# Tuning an antibody against ClpS

The target was ClpS, the ATP-dependent Clp protease adapter protein from cyanobacteria, and the binder was an antibody Fv. Every structure and binding change here was computed, and none was confirmed by measurement.

Target: MSVETLERSSTVRKPAPRYRVLLHNDDYNSMEYVVQTLMQTVASLTQPQAVDIMMEAHTNGLALVITCAQEHAEFYCETLKNHGLISTMEPDE

Starting design: VH: QVQLQQSGAELVRPGTSVKISCKASGYSDLFLLIGWVKQRPGHGLEWIGDIFPYIGGTNYNEKFKGKATLTADTSSSTAYMQLSSLTSEDSAVYFCATMYKLTFYWGQGTTLTVSS VL: DIQMTQSSSSFSVSLGDRTTITCKASEDIRNRLAWFQQKPGNAPRLLISGASNLATGVPSRFSGSGSGKDYTLSITSLQTEDVATYYCQQHSRGIKTFGGGTKLEIK

Structure prediction before any mutation:
């Protein structure tokens, strides 16, 4: 059965696509600057969550910040970049 | 209400060591760091170093490597700074500080007097 | 090491006036700059983060500006409670350096 995997021309509304906002490692910013910027940008993040994200990016080069609707992901990604962090976004598979 | 409570004033002799404590209370999340700052009478602020209690790392001002040792006990929410080989230049007020929910909270300060 | 210079050690300013406090870094710190206020007998208080972001609970008469090596704290409509010493702090690369401080007094 492939009905769910076929994008149909029917009137059924498709779920809004979701995007992953990613943080990449950088060697310039202090740990607290990264955590502060994450929390200022993505208000739903708690401090422990922001610390974990920062540490994953530091340790593994890349961390997931949040998965959300495209418009929110674009806002988060651009805001993080405007504050000097390295951020990208990609469709959630 | 995050509060940082530091241990009391210390009067010590040159050549000894001292350990200053900084106990955090009033928070519901793990804190990112405890930073330590020195202020000599009539002087400005001087950063000593940071400890990251959740992750266990430290970052020191090069000037204080070998002088200061930062540790933490997460079970008691207490950070410590040990100062070794004390001289009169170590006489100062020492503050701890933490970042919590986008601002900084500071301890009340601990006065250290190194006198013969 | 990145050095932070505050050009004036003290100012005397009239109530209600505007004043500025400057801070110069020895190299580009890309707005990794904070401003702190300290009153006698107290711990410092964060005023500005990221060179220009007003901290929660800080009156809007405070503002920060600057880029590169040169940064400014502005206080408009000076109040008596603004009598304090003001410090800049850079935090590039996880290393922190304070400026020497600027004491603000009322005429």
């Amino acid at each position: 059965m492939s009905v769910e995997t076929l994008e149909r021309s029917s009137t059924v509304r498709k779920p809004a696509p979701r995007y992953r906002v990613l943080l990449h490692n950088d060697d310039y910013n202090s740990m607290e600057y990264v955590v502060q910027t994450l929390m200022q940008t993505v208000a739903s993040l708690t401090q422990p969550q922001a610390v974990d994200i920062m540490m994953e990016a530091h340790t593994n080069g890349l961390a997931l910040v949040i998965t959300c609707a495209q418009e929110h992901a674009e806002f988060y990604c651009e805001t993080l970049k405007n504050h000097g962090l390295i951020s990208t976004m990609e469709p959630d598979e | 209400q995050v509060q940082l409570q530091q241990s009391g004033a210390e009067l010590v002799r040159p050549g000894t060591s001292v350990k200053i404590s900084c106990k955090a209370s009033g928070y519901s999340d793990l804190f990112l760091l405890i930073g330590w700052v020195k202020q000599r009478p009539g002087h400005g602020l001087e950063w000593i170093g940071d400890i990251f209690p959740y992750i266990g790392g430290t970052n020191y001002n090069e000037k204080f490597k070998g002088k200061a040792t930062l540790t933490a006990d997460t079970s008691s929410s207490t950070a410590y700074m040990q100062l070794s080989s004390l001289t009169s230049e170590d006489s100062a007020v020492y503050f701890c500080a933490t970042m919590y929910k986008l601002t900084f909270y500071w301890g009340q300060g601990t006065t250290l007097t190194v006198s013969s | 090491d990145i050095q932070m210079t505050q050009s004036s050690s003290s100012f005397s300013v009239s109530l209600g006036d505007r004043t500025t406090i400057t801070c110069k870094a020895s190299e580009d710190i890309r707005n990794r700059l904070a401003w702190f206020q300290q009153k006698p007998g107290n711990a410092p208080r964060l005023l500005i983060s990221g060179a220009s972001n007003l901290a929660t609970g800080v009156p809007s008469r405070f503002s920060g500006s600057g880029s590169g090596k040169d940064y400014t704290l502005s206080i408009t409509s000076l109040q008596t409670e603004d009598v304090a010493t003001y410090y800049c702090q850079q935090h590039s690369r996880g290393i922190k350096t304070f400026g020497g401080g600027t004491k603000l007094e009322i005429k």

Binder residues are marked HC (heavy chain) or LC (light chain) and numbered sequentially along each chain.

The starting heavy chain lay against the ClpS helices, touching target Met31, Val35, Met39 and Val51. The light chain gathered around target Tyr28, in a loop, while LC Lys96 formed a salt bridge with target Glu32. Each candidate was built on, and compared with, the best design so far, called the template.

1. Once HC leucine 102 went to phenylalanine and LC arginine 32 to lysine, the binder was predicted to grip more loosely. The leucine had rested against target Gln36, Met39 and Gln40, while the arginine touched target Tyr28 and Tyr33 and hydrogen-bonded to Asn29. No reliable pose emerged, so either the bulkier ring or the lost guanidinium group could have been responsible.

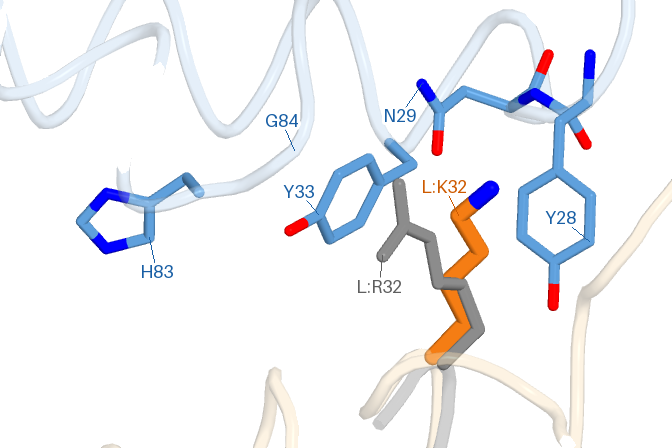
LC arginine 32 to lysine, overlaid on the template pose near target Tyr28, Asn29 and Tyr33, with the old side chain gray, the new orange and the target blue. Dashes in these pictures mark polar contacts in a single prediction; only those that persist from model to model count as bonds in the text.

2. With LC serine 49 changed to isoleucine and LC arginine 93 to tyrosine, the binder underperformed the template in prediction. The framework serine had only grazed target Gln40, whereas the arginine lay against target Tyr28 and shared a backbone hydrogen bond with it. The candidate's placement was too uncertain to show what replaced them.

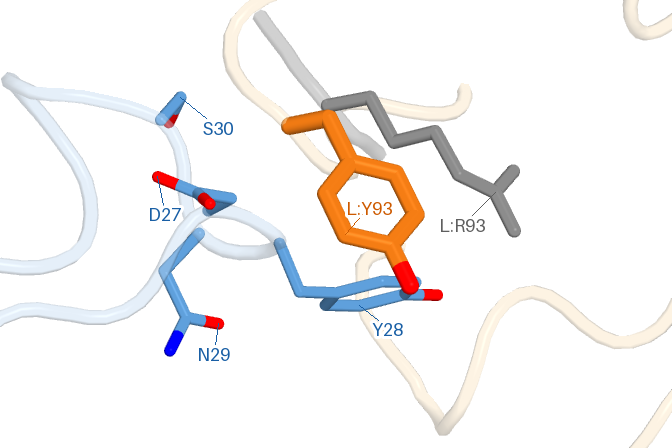
LC arginine 93 to tyrosine, overlaid on the template pose beside target Asp27 through Ser30.

3. The candidate combining HC serine 28 to threonine and LC serine 92 to alanine surpassed the template in predicted binding. HC position 28 had no stable contact either way, and the alanine stayed against target Tyr28 without serine's hydrogen bond. Elsewhere, the backbones of HC Met99 and Lys101 gained bonds to target Gln36, and HC Tyr100 met target Met39, while links to target Gln47, Asp52 and Met55 were lost. That resettling may explain the gain, and both mutations were carried forward.

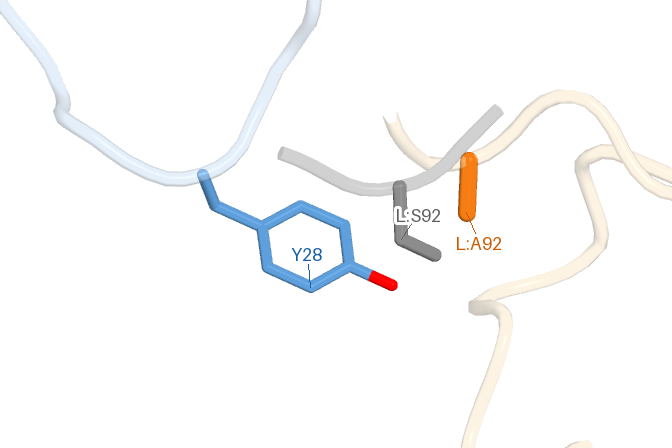
LC serine 92 to alanine beside target Tyr28.

4. Computationally, the binder carrying LC glycine 94 to proline and LC lysine 96 to tyrosine bound less favorably than the template. The glycine had brushed target Ser30, and the lysine had paired with target Glu32. With no dependable pose, the missing charge was one plausible cause and proline's rigid backbone another.

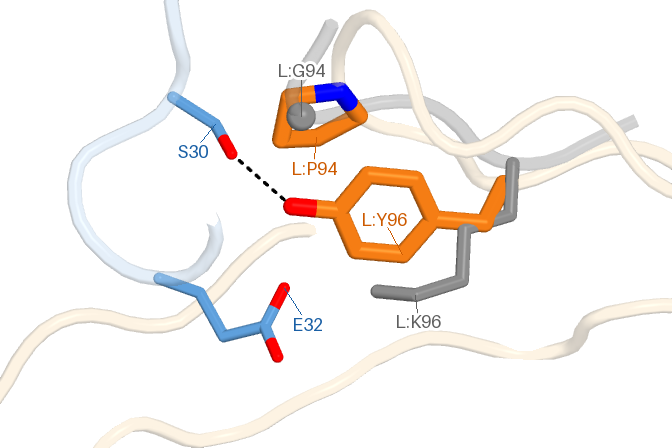
LC glycine 94 to proline and lysine 96 to tyrosine, with target Ser30 and Glu32.

5. After LC arginine 30 went to aspartate, the binder showed a large loss in predicted affinity. The arginine had leaned on target Tyr28, and the candidate could not be placed reliably. A short, negative side chain was probably a poor substitute beside that aromatic ring.

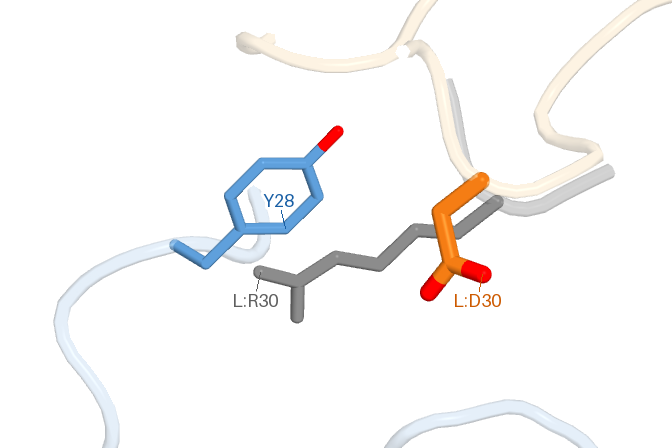
LC arginine 30 to aspartate, overlaid on the template pose beside target Tyr28.

6. The computed consequence of HC aspartate 29 to methionine with HC tyrosine 100 to aspartate was greatly weakened binding. The original residues had touched target Pro48 and Met39, respectively. Putting a charge beside the nonpolar Met39 may have been costly, but the pose was uncertain and neither mutation was tried alone.

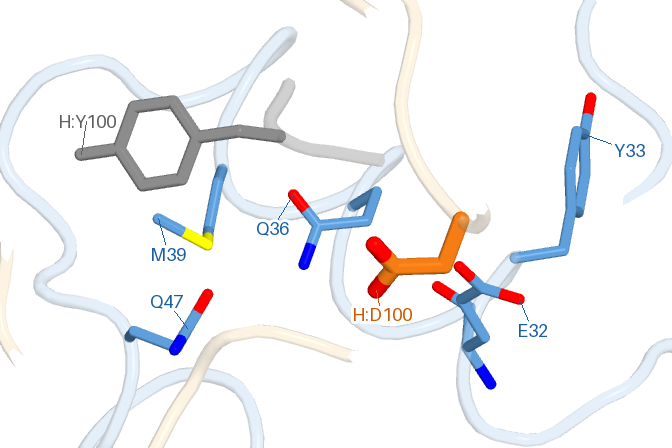
HC tyrosine 100 to aspartate, overlaid on the template pose near target Gln36 and Met39.

7. Once HC phenylalanine 31 went to tryptophan and HC leucine 102 to isoleucine, the modelled grip loosened. Either aromatic ring only skimmed target Gln47. Leucine had reached target Tyr33, Gln36, Thr37 and Gln40, but isoleucine met just Met39 and Gln40, and the backbone bonds to target Gln36 disappeared. Branching nearer the backbone may have suited this helix less well.

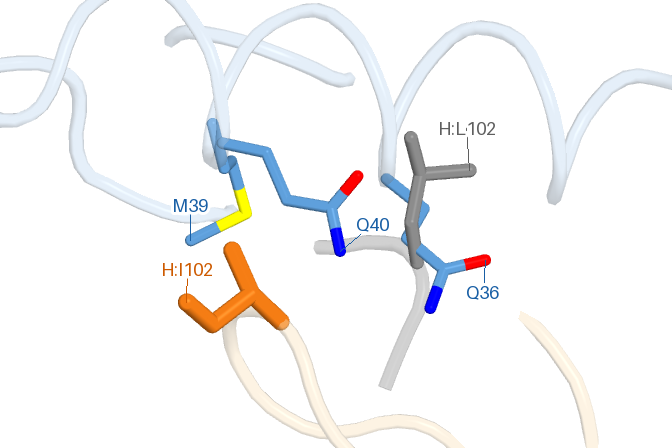
HC leucine 102 to isoleucine near target Gln36, Met39 and Gln40, with the template overlaid on the new pose.

8. With HC tyrosine 54 changed to asparagine and LC arginine 93 to tyrosine, the binder fell far below the template in prediction. The old side chains had covered target Val51 and Tyr28, respectively, and no trustworthy pose resulted. The pair may have disturbed two separate patches at once.

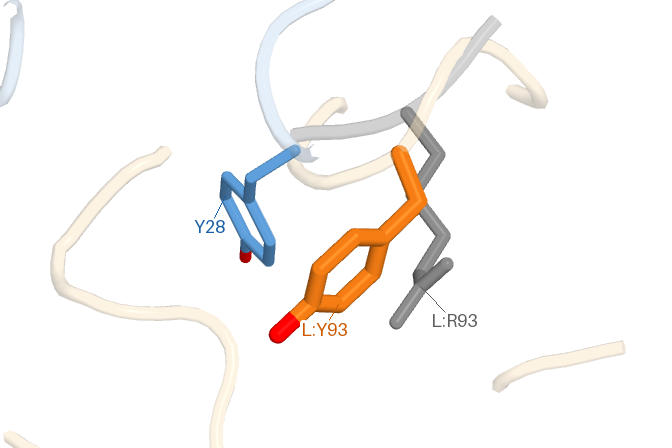
LC arginine 93 to tyrosine, overlaid on the template pose beside target Tyr28.

9. The candidate combining HC leucine 32 to tyrosine and HC lysine 101 to arginine trailed far behind the template in predicted binding. The leucine had nestled among target Glu32, Val35 and Gln47, while the lysine lay along target Met39 and Gln40, its backbone bonded to Gln36. Both replacements were larger, suggesting crowding, though no firm pose was available to show it.

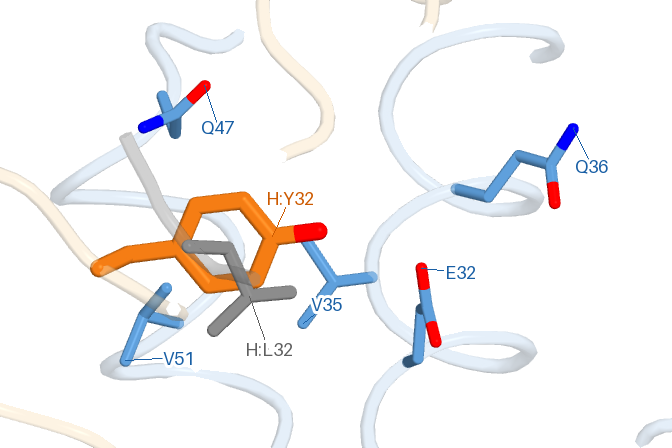
HC leucine 32 to tyrosine among target Glu32, Val35 and Gln47.

10. Computationally, the binder carrying HC methionine 99 to tyrosine bound far less favorably. Methionine had fitted against target Glu32 and Gln36, with a backbone bond to the latter. The new pose was unresolved, but a rigid ring plausibly could not fit where the slim, flexible chain had.

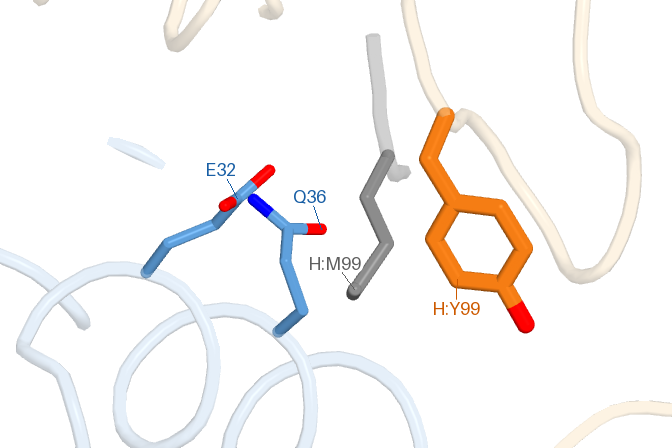
HC methionine 99 to tyrosine, overlaid on the template pose near target Glu32 and Gln36.

11. After HC leucine 33 went to threonine and HC phenylalanine 52 to proline, the binder showed a large gain in predicted affinity. Threonine touched target Glu32 as leucine had, and HC position 52 had no stable contact before or after. A small polar residue may suit that glutamate better, but the contacts, some of which were lost elsewhere, did not explain the gain. This became the template.

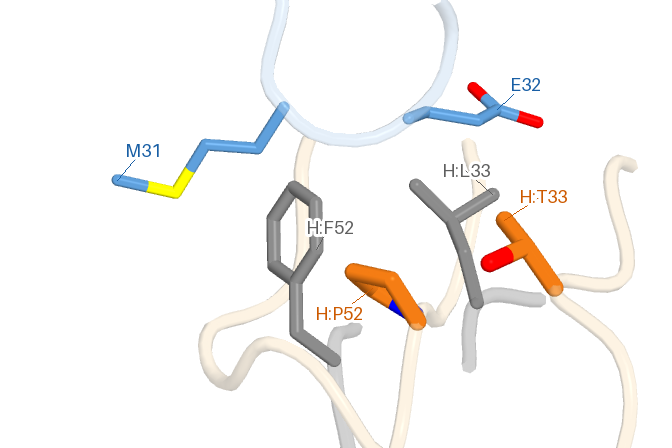
HC leucine 33 to threonine and phenylalanine 52 to proline, with target Met31 and Glu32.

12. The computed consequence of LC isoleucine 29 to alanine with LC arginine 30 to lysine was much weaker binding. Alanine lost a faint touch on target Tyr28, lysine stayed against that ring, and the pose shifted. Keeping the charge was not enough here, perhaps because arginine's flat tip mattered or the isoleucine supported the loop.

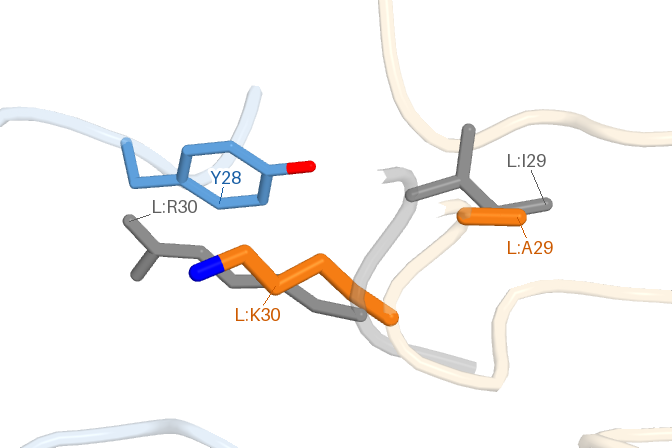
LC isoleucine 29 to alanine and arginine 30 to lysine beside target Tyr28.

13. Once HC leucine 102 went to valine and LC arginine 30 to leucine, the predicted grip was far looser. The binder took a different pose, in which valine held none of leucine's helix contacts and LC Leu30 left target Tyr28 to graze Asn25 and Asp27. Both chains appeared to have lost a foothold.

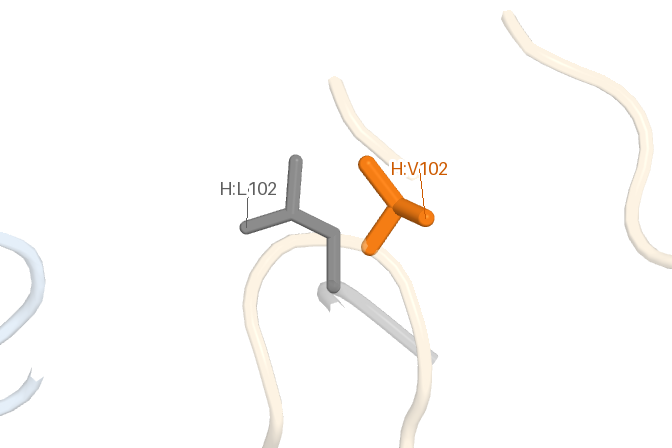
HC leucine 102 to valine, with the template overlaid on the new pose.

14. With HC proline 52 changed back to phenylalanine, the binder outperformed the template in prediction and replaced it. Unlike proline, the ring reached target Met31, a suitable nonpolar partner, and HC Leu32 picked up target Gln47. This candidate differed from the third only by HC Thr33, pointing to threonine as the source of the earlier large gain.

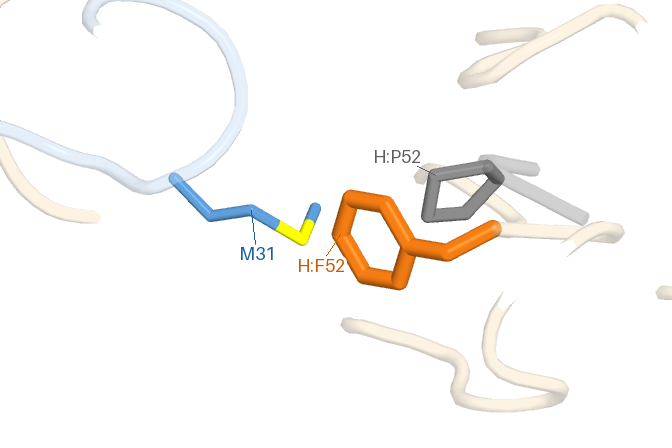
HC proline 52 to phenylalanine beside target Met31.

15. The candidate combining HC leucine 30 to phenylalanine and LC isoleucine 29 to glutamate fell short of the template in predicted binding. Phenylalanine kept a backbone bond to target Gln47 and added packing there and on Pro48, while glutamate gained a backbone bond to target Tyr28. However, HC Asp50 came near the like-charged target Glu32, and HC Lys101 lost a backbone bond to target Gln40. Those costs may have outweighed the additions.

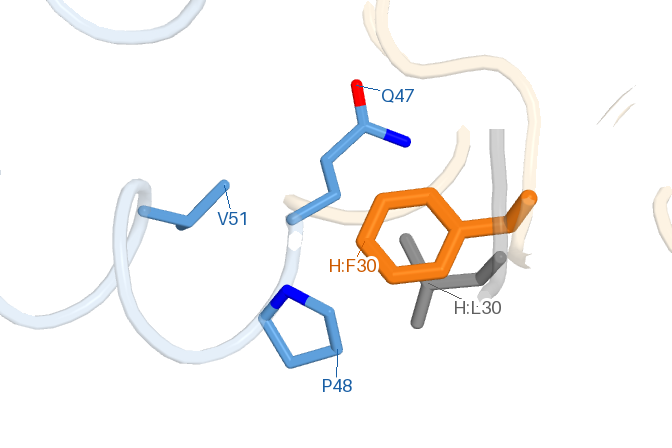
HC leucine 30 to phenylalanine near target Gln47, Pro48 and Val51.

16. Computationally, the binder carrying HC tyrosine 54 to asparagine alone bound far less favorably. The ring had covered target Val51, and no convincing pose emerged without it. A small polar amide probably could not replace that hydrophobic contact, consistent with candidate 8.

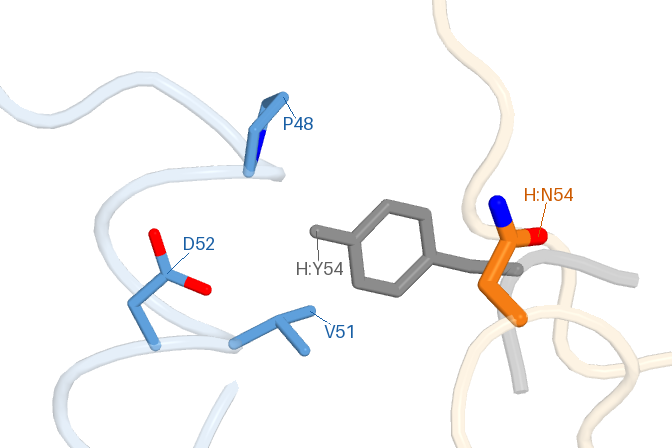
HC tyrosine 54 to asparagine near target Pro48, Val51 and Asp52.

Candidate 14 was the best overall, with a confidently modelled interface and far better predicted binding than the start. It carried HC serine 28 to threonine, HC leucine 33 to threonine and LC serine 92 to alanine.

Final design: VH: QVQLQQSGAELVRPGTSVKISCKASGYTDLFLTIGWVKQRPGHGLEWIGDIFPYIGGTNYNEKFKGKATLTADTSSSTAYMQLSSLTSEDSAVYFCATMYKLTFYWGQGTTLTVSS VL: DIQMTQSSSSFSVSLGDRTTITCKASEDIRNRLAWFQQKPGNAPRLLISGASNLATGVPSRFSGSGSGKDYTLSITSLQTEDVATYYCQQHARGIKTFGGGTKLEIK

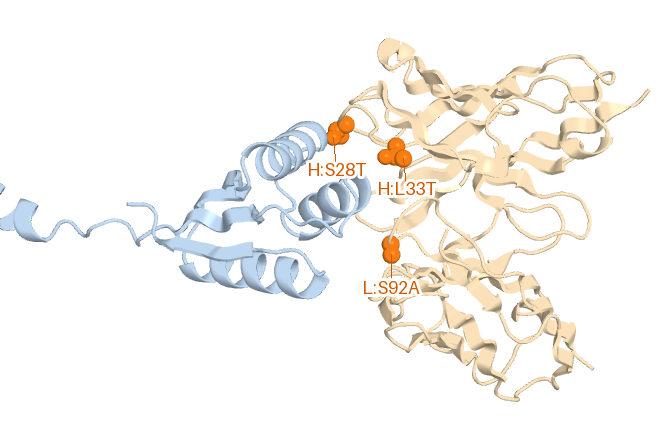
The final complex, with ClpS pale blue, the binder pale orange and side chains that differ from the start as orange spheres.

On the ClpS helices, the predictions favored aromatic rings at HC 52 and 54 against target Met31 and Val51, and a small polar threonine at HC 33 beside target Glu32. They also favored keeping HC Met99, Tyr100, Lys101 and Leu102 along target Gln36, Met39 and Gln40, where packing combined with backbone hydrogen bonds. On the light chain, the preferred design held arginines at LC 30, 32 and 93 around target Tyr28 and Asn29, with LC Lys96 paired to target Glu32.

The clearest things to avoid were aspartate at LC 30, tyrosine at HC 99 and asparagine at HC 54. Paired mutations also argued, less directly, against replacing HC Leu102, enlarging HC Leu32 or removing the light chain's positive charges at the interface.